# Side-chain swaps in a minibinder against a KTSC domain-containing protein

The surface that the binder covered on its target, a KTSC domain-containing protein, combined aromatic side chains on β-strands with lysines and arginines on the adjoining helix and loops. The 92-residue minibinder met it mainly through its third and fourth helices. All structures and binding changes described here were predicted by computation, and none was observed experimentally.

Target sequence: MERKSVKSSKVKSIGYDEDTCILEVEFNNSSIYHYHGVPLKLYNRLMNDSSKGRFMKNKIRYKYKNSCIKK

Starting binder sequence: SEEEARRLIREAARILARLVRYIRRREPGSEILRDLEEVLRFAREMVRKGTAREKSLELSFRLLEFVFKHRPKTKEEYYALYSVDEILDRLQ

The two are predicted to dock like this:
């Protein structure tokens, strides 16, 4: 999954797979997590939001099932 | 400043301590309790050692890892963890 770099204190890059609805997030500590069942519309809103860290906290972190891919 | 950061981390630690007491009453001896106590210990060390600004991002990742492993199940858990995260955002 290809990721796009972002400007954030916690998040390094974000990728999304439309076929699986998996959001992939690389954090600045090199950890990588997946969020499952994320709609394309929500991903597009995230990538257009000026404060991606707050967006993820408010709309994604507590609402979508996650798994750790790399620590 | 370090003084401002210590004040904020002290507030975060108070919230975490209240959540620890909440969890201890309901799930004594649990993995969630032990993990939460470790986050609280880290926050208290930051205040004591004067490393609040230096270590704030690390505390944020410890909190994030806690939430990934122990998703909040009650409104009390959610609001406490969210409030701590809001405090840490102010340092970053």
């Amino acid at each position: 999954m290809e990721r796009k770099s972002v400007k954030s204190s916690k998040v390094k890059s974000i990728g999304y797979d439309e076929d699986t609805c998996i959001l992939e997030v690389e954090f600045n500590n090199s950890s990588i997590y997946h969020y499952h069942g994320v709609p394309l519309k929500l991903y597009n809103r995230l990538m257009n939001d000026s404060s991606k860290g707050r967006f993820m906290k408010n709309k994604i972190r507590y609402k979508y099932k996650n798994s750790c891919i790399k620590k | 400043s370090e003084e401002e950061a210590r004040r904020l981390i002290r507030e975060a630690a108070r919230i975490l301590a209240r959540l620890v007491r909440y969890i201890r009453r309901r799930e004594p001896g649990s993995e969630i309790l032990r993990d939460l106590e470790e986050v609280l210990r880290f926050a208290r060390e930051m205040v004591r050692k004067g490393t609040a600004r230096e270590k704030s991002l690390e505390l944020s990742f410890r909190l994030l890892e806690f939430v990934f492993k122990h998703r909040p199940k009650t409104k009390e858990e959610y609001y406490a963890l969210y409030s701590v995260d809001e405090i840490l955002d102010r340092l970053q």

In the starting model, binder helix 3 laid Phe61, Leu64 and Phe68 against target Phe27. Helix 4 presented Asp85, Glu86 and Asp89 to a basic patch formed by target Lys10, Arg54, Lys57 and Arg61. Each round compared one swap in the binder with the parent, the highest-ranking design at that point.

## Round 1: F61P

F61P, in helix 3, was strongly disfavored by the calculation. Binder Phe61 had rested against target Lys10, Phe27 and Asn29, whereas the proline variant could not be placed reliably on the target. Proline lacks both the broad aromatic face and the backbone NH needed for helical hydrogen bonding, so lost packing and a distorted helix were both plausible causes. The starting design remained the parent.

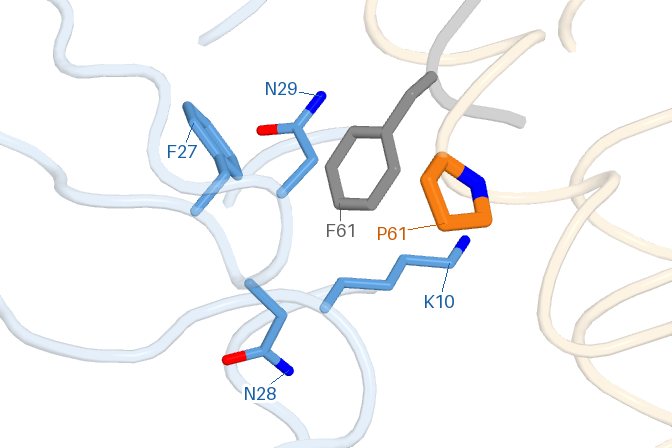
F61P near target Lys10, Phe27, Asn28 and Asn29, with the old side chain in gray, the new one in orange and target residues in blue. Here and below, any dashes link polar atoms that lie close in one sampled model; the description keeps to bonds found in a majority of the models.

## Round 2: D85E

D85E, in helix 4, was predicted to be neutral. Binder Asp85 formed salt bridges with target Lys10 and Arg61 and lay against Lys57, and glutamate reproduced this arrangement. The extra methylene preserved the charge but found no new partner. The swap was not kept.

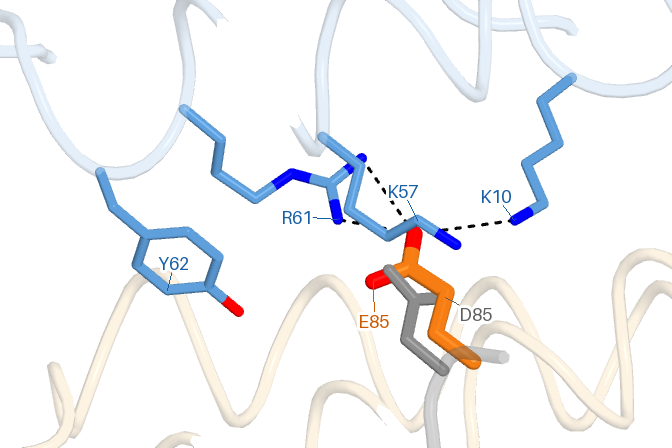
D85E with target Lys10, Lys57, Arg61 and Tyr62.

## Round 3: F68Q

With F68Q, in helix 3, the modelled interface improved. Binder Phe68 had contacted target Phe27, Tyr33, Tyr35 and Asn66. Glutamine gave up Phe27, retained the others and added a hydrogen bond to Tyr35. Elsewhere, binder Val67 came against target Arg61, and binder Asp89 gained a salt bridge with target Arg54.

Tyrosine and asparagine offer polar groups that an amide can pair with and a phenyl ring cannot, which may explain why the smaller residue suited this site. The variant became the parent.

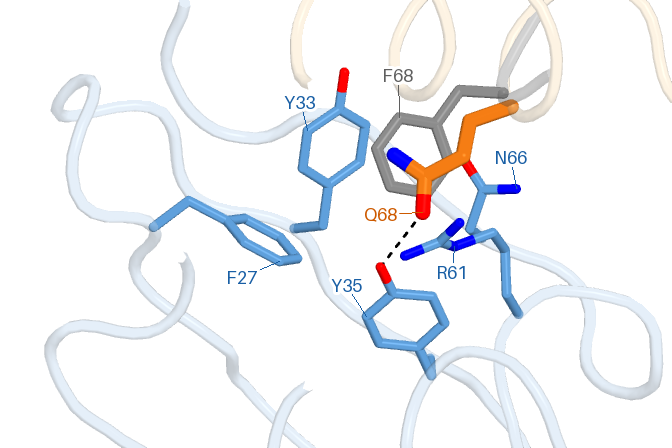
F68Q with target Phe27, Tyr33, Tyr35, Arg61 and Asn66.

## Round 4: E65R

E65R, also in helix 3, scored below the parent. Binder Glu65 had formed a salt bridge with target Lys71 in the starting model, but by now only grazed Lys71 and Tyr33. Arginine made similarly marginal contact with target Asn29 and Tyr33. A bulky cation may have been awkward beside this basic surface, although such sparse contacts did not explain the decline. Glu65 was retained.

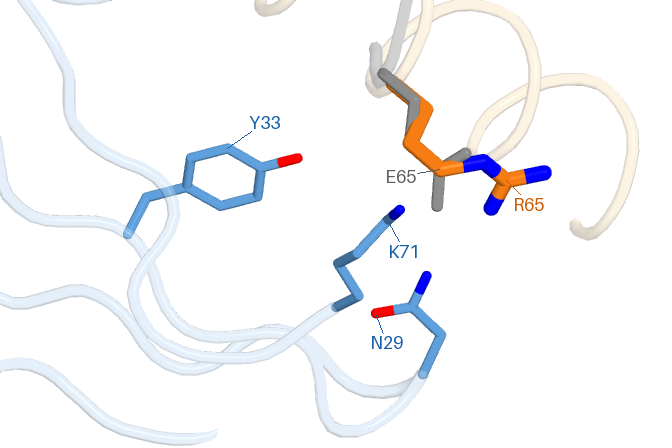
E65R with target Asn29, Tyr33 and Lys71.

## Round 5: L64Q

The calculation predicted L64Q, in helix 3, to be strongly deleterious. Binder Leu64 sat against target Phe27 and Arg61, and with glutamine no dependable binding arrangement emerged. An amide is costly to remove from water unless it finds hydrogen-bond partners, so the result suggested that this site needed a nonpolar side chain. The parent was unchanged.

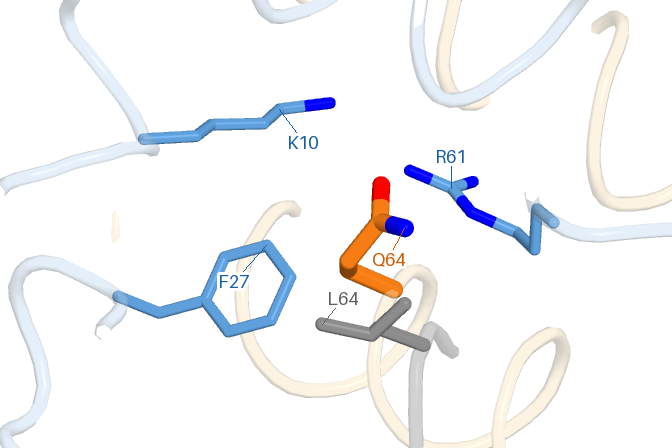
L64Q, laid onto the earlier design's pose, with target Lys10, Phe27 and Arg61.

## Round 6: D85K

D85K scored far below the parent. The binder's helix 4 aspartate had paired with target Lys10 and Arg61 while lying beside Lys57, and the lysine variant yielded no trustworthy complex. Reversing the charge presumably replaced attraction with repulsion within this cluster of cations. The swap was discarded.

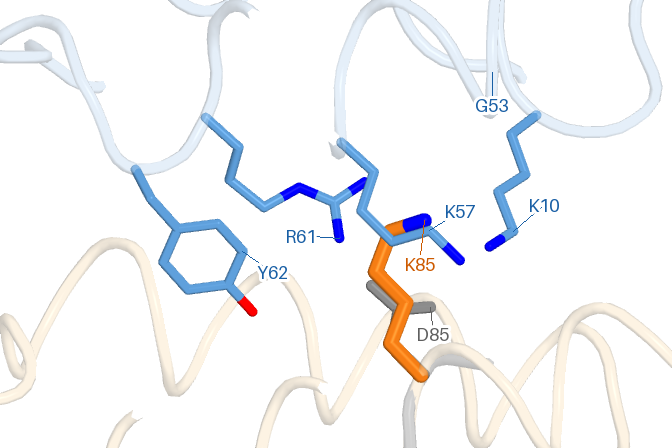
D85K, laid onto the earlier design's pose, with target Lys10, Gly53, Lys57, Arg61 and Tyr62.

## Round 7: Q68E

The modelled interface deteriorated sharply with Q68E in helix 3. Glutamate still touched target Tyr33 and Asn66 but lost both the packing and the hydrogen bond that binder Gln68 had made with Tyr35. In helix 4, binder Asp85 gained a hydrogen bond to target Tyr62 but lost its salt bridge with Lys10, and binder Glu86 lost its bridge with target Arg54.

Glutamate is shaped like glutamine, but it is charged and its side chain cannot donate a hydrogen bond. Since phenylalanine had also been accommodated, the likelier problem was a partly buried charge among aromatic rings. The parent kept Gln68.

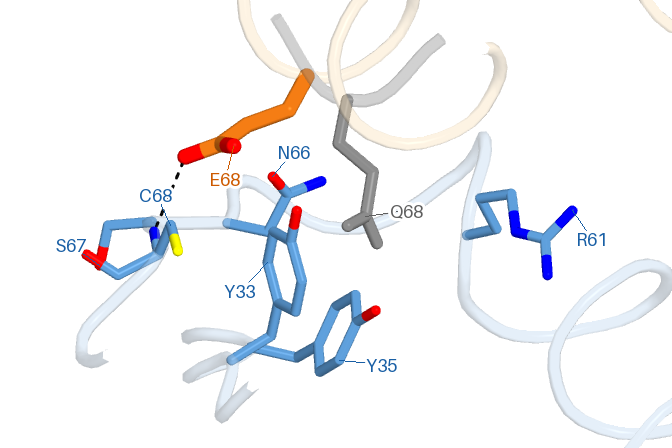
Q68E with target Tyr33, Tyr35, Arg61, Asn66, Ser67 and Cys68.

## Round 8: L64F

L64F was heavily disfavored by the calculation. The fit of binder Leu64 against target Phe27 and Arg61 gave way to a model too uncertain to interpret. Nonpolar character alone was evidently insufficient at this helix 3 site, perhaps because a wide, rigid ring did not fit the available space. Leucine stayed in the parent.

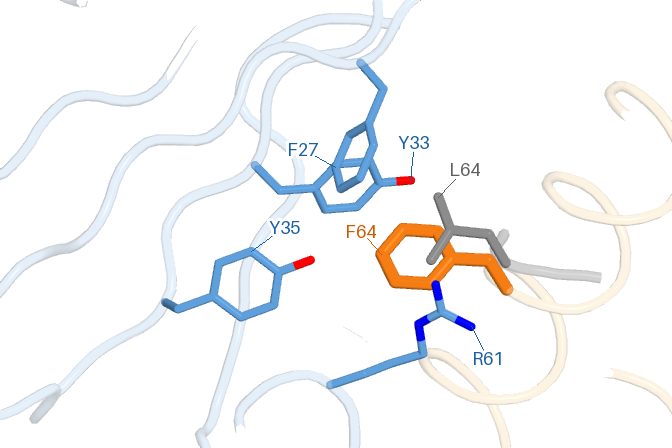
L64F with target Phe27, Tyr33, Tyr35 and Arg61.

## Round 9: E65Q

E65Q scored level with the parent. Like binder Glu65, the glutamine only brushed target Tyr33 and Lys71 from helix 3. Removing the negative charge had no evident cost, consistent with a peripheral position. The swap was not carried forward.

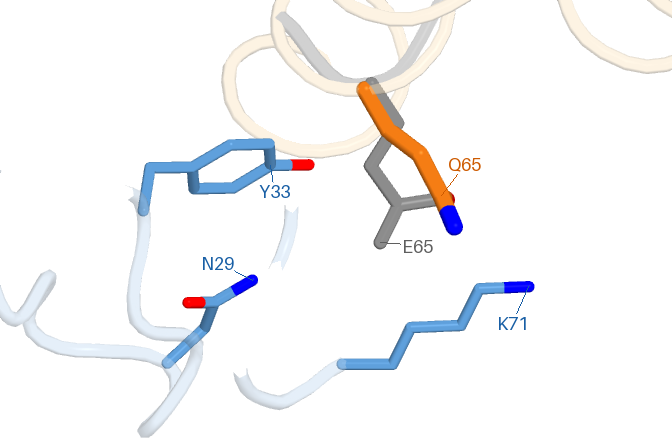
E65Q with target Asn29, Tyr33 and Lys71.

## Round 10: D85E

D85E, now made in the parent carrying F68Q, was predicted to be beneficial. Binder Glu85 kept the aspartate's salt bridge with target Arg61 and its contact with Lys57. It relinquished the bridge to Lys10 but reached target Tyr62, lying against it and forming a hydrogen bond.

The same swap had been neutral in round 2, and the two parents differed only at binder position 68. Gln68 may have shifted the binder enough for the longer acid to engage Tyr62. F68Q+D85E became the parent.

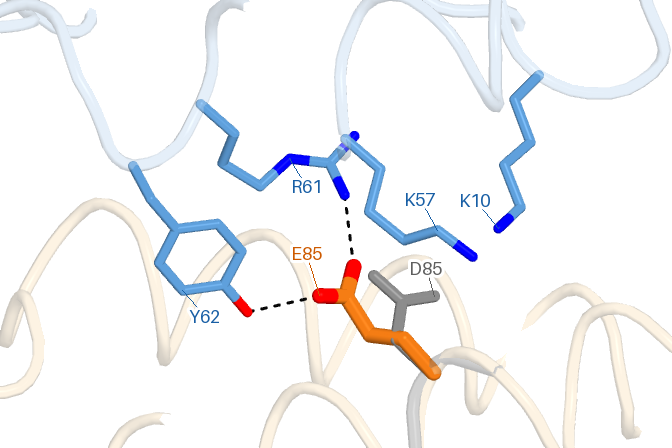
D85E in the F68Q background, with target Lys10, Lys57, Arg61 and Tyr62.

## Round 11: E85H

For E85H, the predicted effect was severely deleterious. Binder Glu85 had linked helix 4 to target Lys57, Arg61 and Tyr62, whereas the histidine variant had no well-defined placement. Histidine can hydrogen-bond but cannot supply the negative charge for a salt bridge. Together with D85K, this pointed to a need for an acid here, and Glu85 was retained.

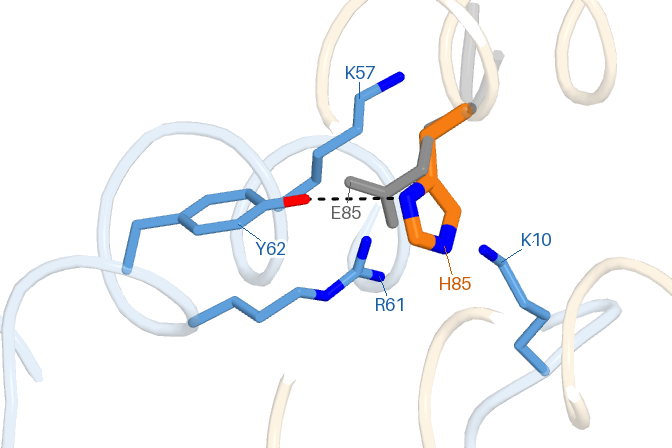
E85H with target Lys10, Lys57, Arg61 and Tyr62.

## Round 12: E86D

E86D, in helix 4, left the modelled interface about as favorable as before. Binder Glu86 formed a salt bridge with target Lys57, and aspartate preserved it. The flexible lysine could probably accommodate either length of acid. The parent stayed the same.

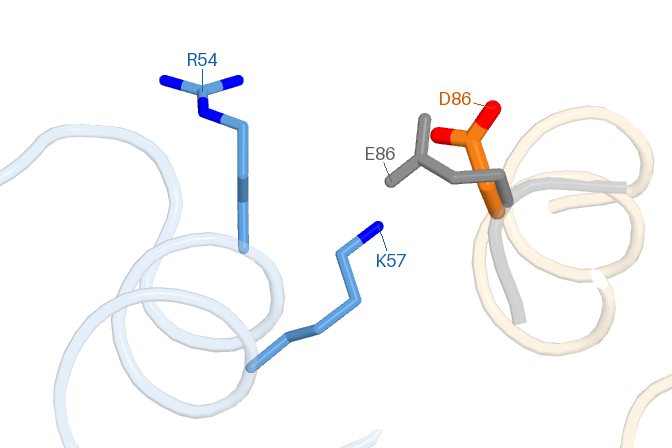
E86D with target Arg54 and Lys57.

## Round 13: Y82K

The calculation neither favored nor disfavored Y82K in helix 4. Binder Tyr82 had lain against target Lys57 and hydrogen-bonded to Asn58. Lysine kept a hydrogen bond to Asn58 and rested against target Tyr62 rather than Lys57. Its long aliphatic chain and polar tip apparently offered an adequate substitute for the tyrosine. The swap was not adopted.

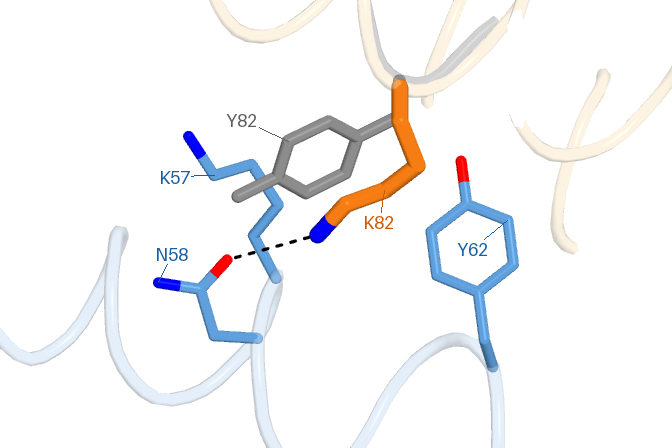
Y82K with target Lys57, Asn58 and Tyr62.

## Round 14: L64M

L64M scored far above the parent. Methionine contacted target Phe27 and Arg61, as binder Leu64 had, and the new interactions appeared around it. Binder Leu57 met target Lys10, binder Glu65 hydrogen-bonded to target Asn29, and binder Gln68 added a hydrogen bond to target Arg61.

Methionine is nonpolar, unlike glutamine, and is unbranched and more flexible than leucine or phenylalanine. It may therefore have adapted to a confined site and let helix 3 settle more closely along the target. L64M+F68Q+D85E became the parent.

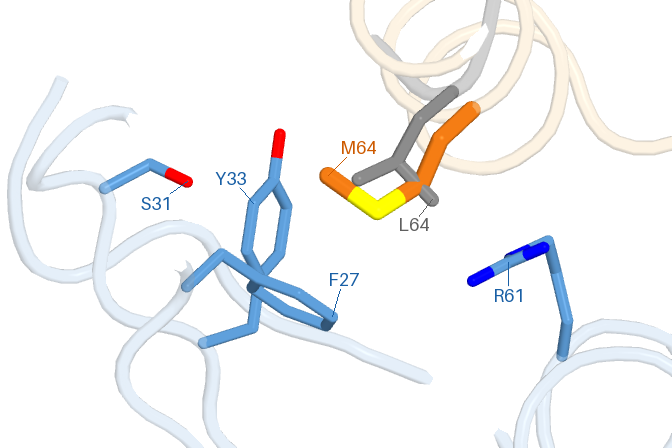
L64M with target Phe27, Ser31, Tyr33 and Arg61.

## Round 15: E65K

E65K was predicted to make little difference. The hydrogen bond from binder Glu65 to target Asn29 disappeared, and lysine merely skimmed Asn29, Ser31, Tyr33 and Lys71. That bond therefore seemed to contribute little. Positive charge alone was also an unlikely explanation for the E65R result, although the parents differed. Glu65 remained.

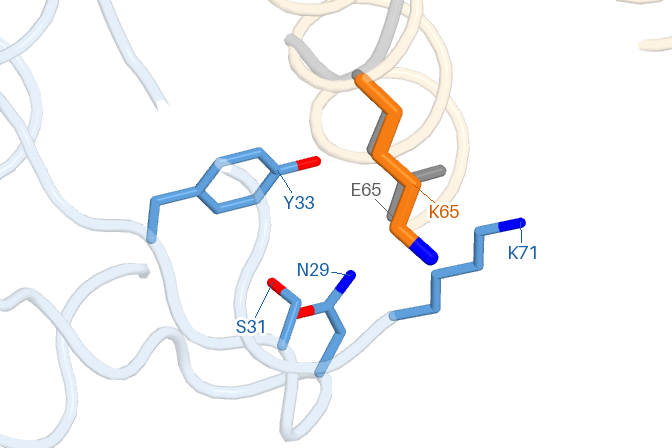
E65K with target Asn29, Ser31, Tyr33 and Lys71.

## Round 16: P72V

P72V, in the loop between helices 3 and 4, scored on a par with the parent. Valine took over the contact of binder Pro72 with target Tyr62, while binder Tyr82 lost its contact with that same residue. A small nonpolar side chain appeared sufficient, without proline's backbone constraint. The parent was retained.

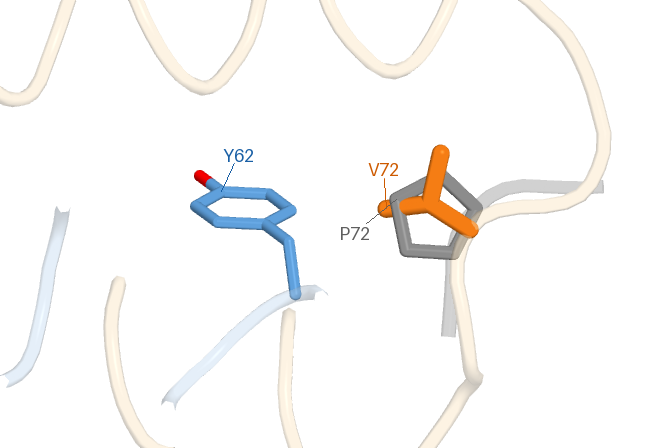
P72V with target Tyr62.

## Round 17: M64D

M64D caused the modelled interface to deteriorate greatly. Aspartate lost the contact of binder Met64 with target Phe27, although it stayed against Arg61 and formed salt bridges with Lys10 and Arg61. Binder Ser60 gained a hydrogen bond to target Lys10, and binder Arg71 gained one to the backbone of target Tyr62. However, binder Glu65 lost its bond to target Asn29, and binder Gln68 lost its packing with target Tyr35 and its bond to Arg61.

The new polar interactions probably could not repay the loss of nonpolar packing and the cost of desolvating a carboxylate. The swap was rejected.

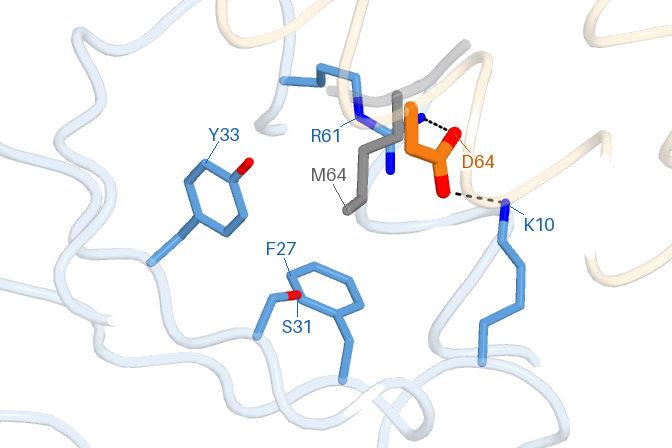
M64D with target Lys10, Phe27, Ser31, Tyr33 and Arg61.

## The resulting design

The best design overall was L64M+F68Q+D85E, which scored far above the starting binder and had a confidently predicted interface.

Final binder sequence: SEEEARRLIREAARILARLVRYIRRREPGSEILRDLEEVLRFAREMVRKGTAREKSLELSFRLMEFVQKHRPKTKEEYYALYSVEEILDRLQ

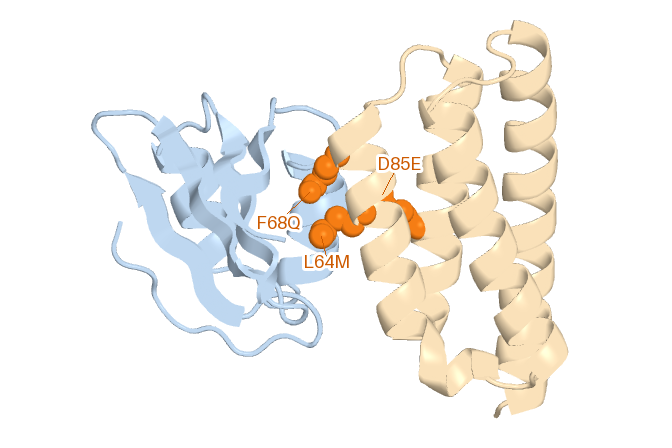
The whole final complex, with the target in pale blue, the binder in pale orange and the side chains that differ from the start as orange spheres.

## What the predictions favor against this target

Binder positions 64, 68 and 85 carried the predicted gains, and all contacted target Arg61 in the final model. At 64, the predictions favored a flexible nonpolar side chain against target Phe27, with methionine well ahead of leucine. At 68, they favored a neutral amide able to hydrogen-bond with target Tyr35. At 85, they favored an acid, and glutamate, which could also reach target Tyr62, was preferred once Gln68 was present.

Binder Phe61 supported the helix 3 interface, though it was compared only with proline. Binder Glu86 and Asp89 complemented the basic patch, with the latter left untested. Other sites were more permissive, accepting glutamine or lysine at 65, valine at 72, lysine at 82 and aspartate at 86.

The swaps to avoid, according to the predictions, were proline at 61, polar residues or a bulky ring at 64, glutamate at 68, lysine or histidine at 85 and, less severely, arginine at 65. Despite the target's many positive charges, the calculation favored acids selectively, along helix 4, and uncharged, well-fitting side chains where helix 3 crossed the aromatic strands.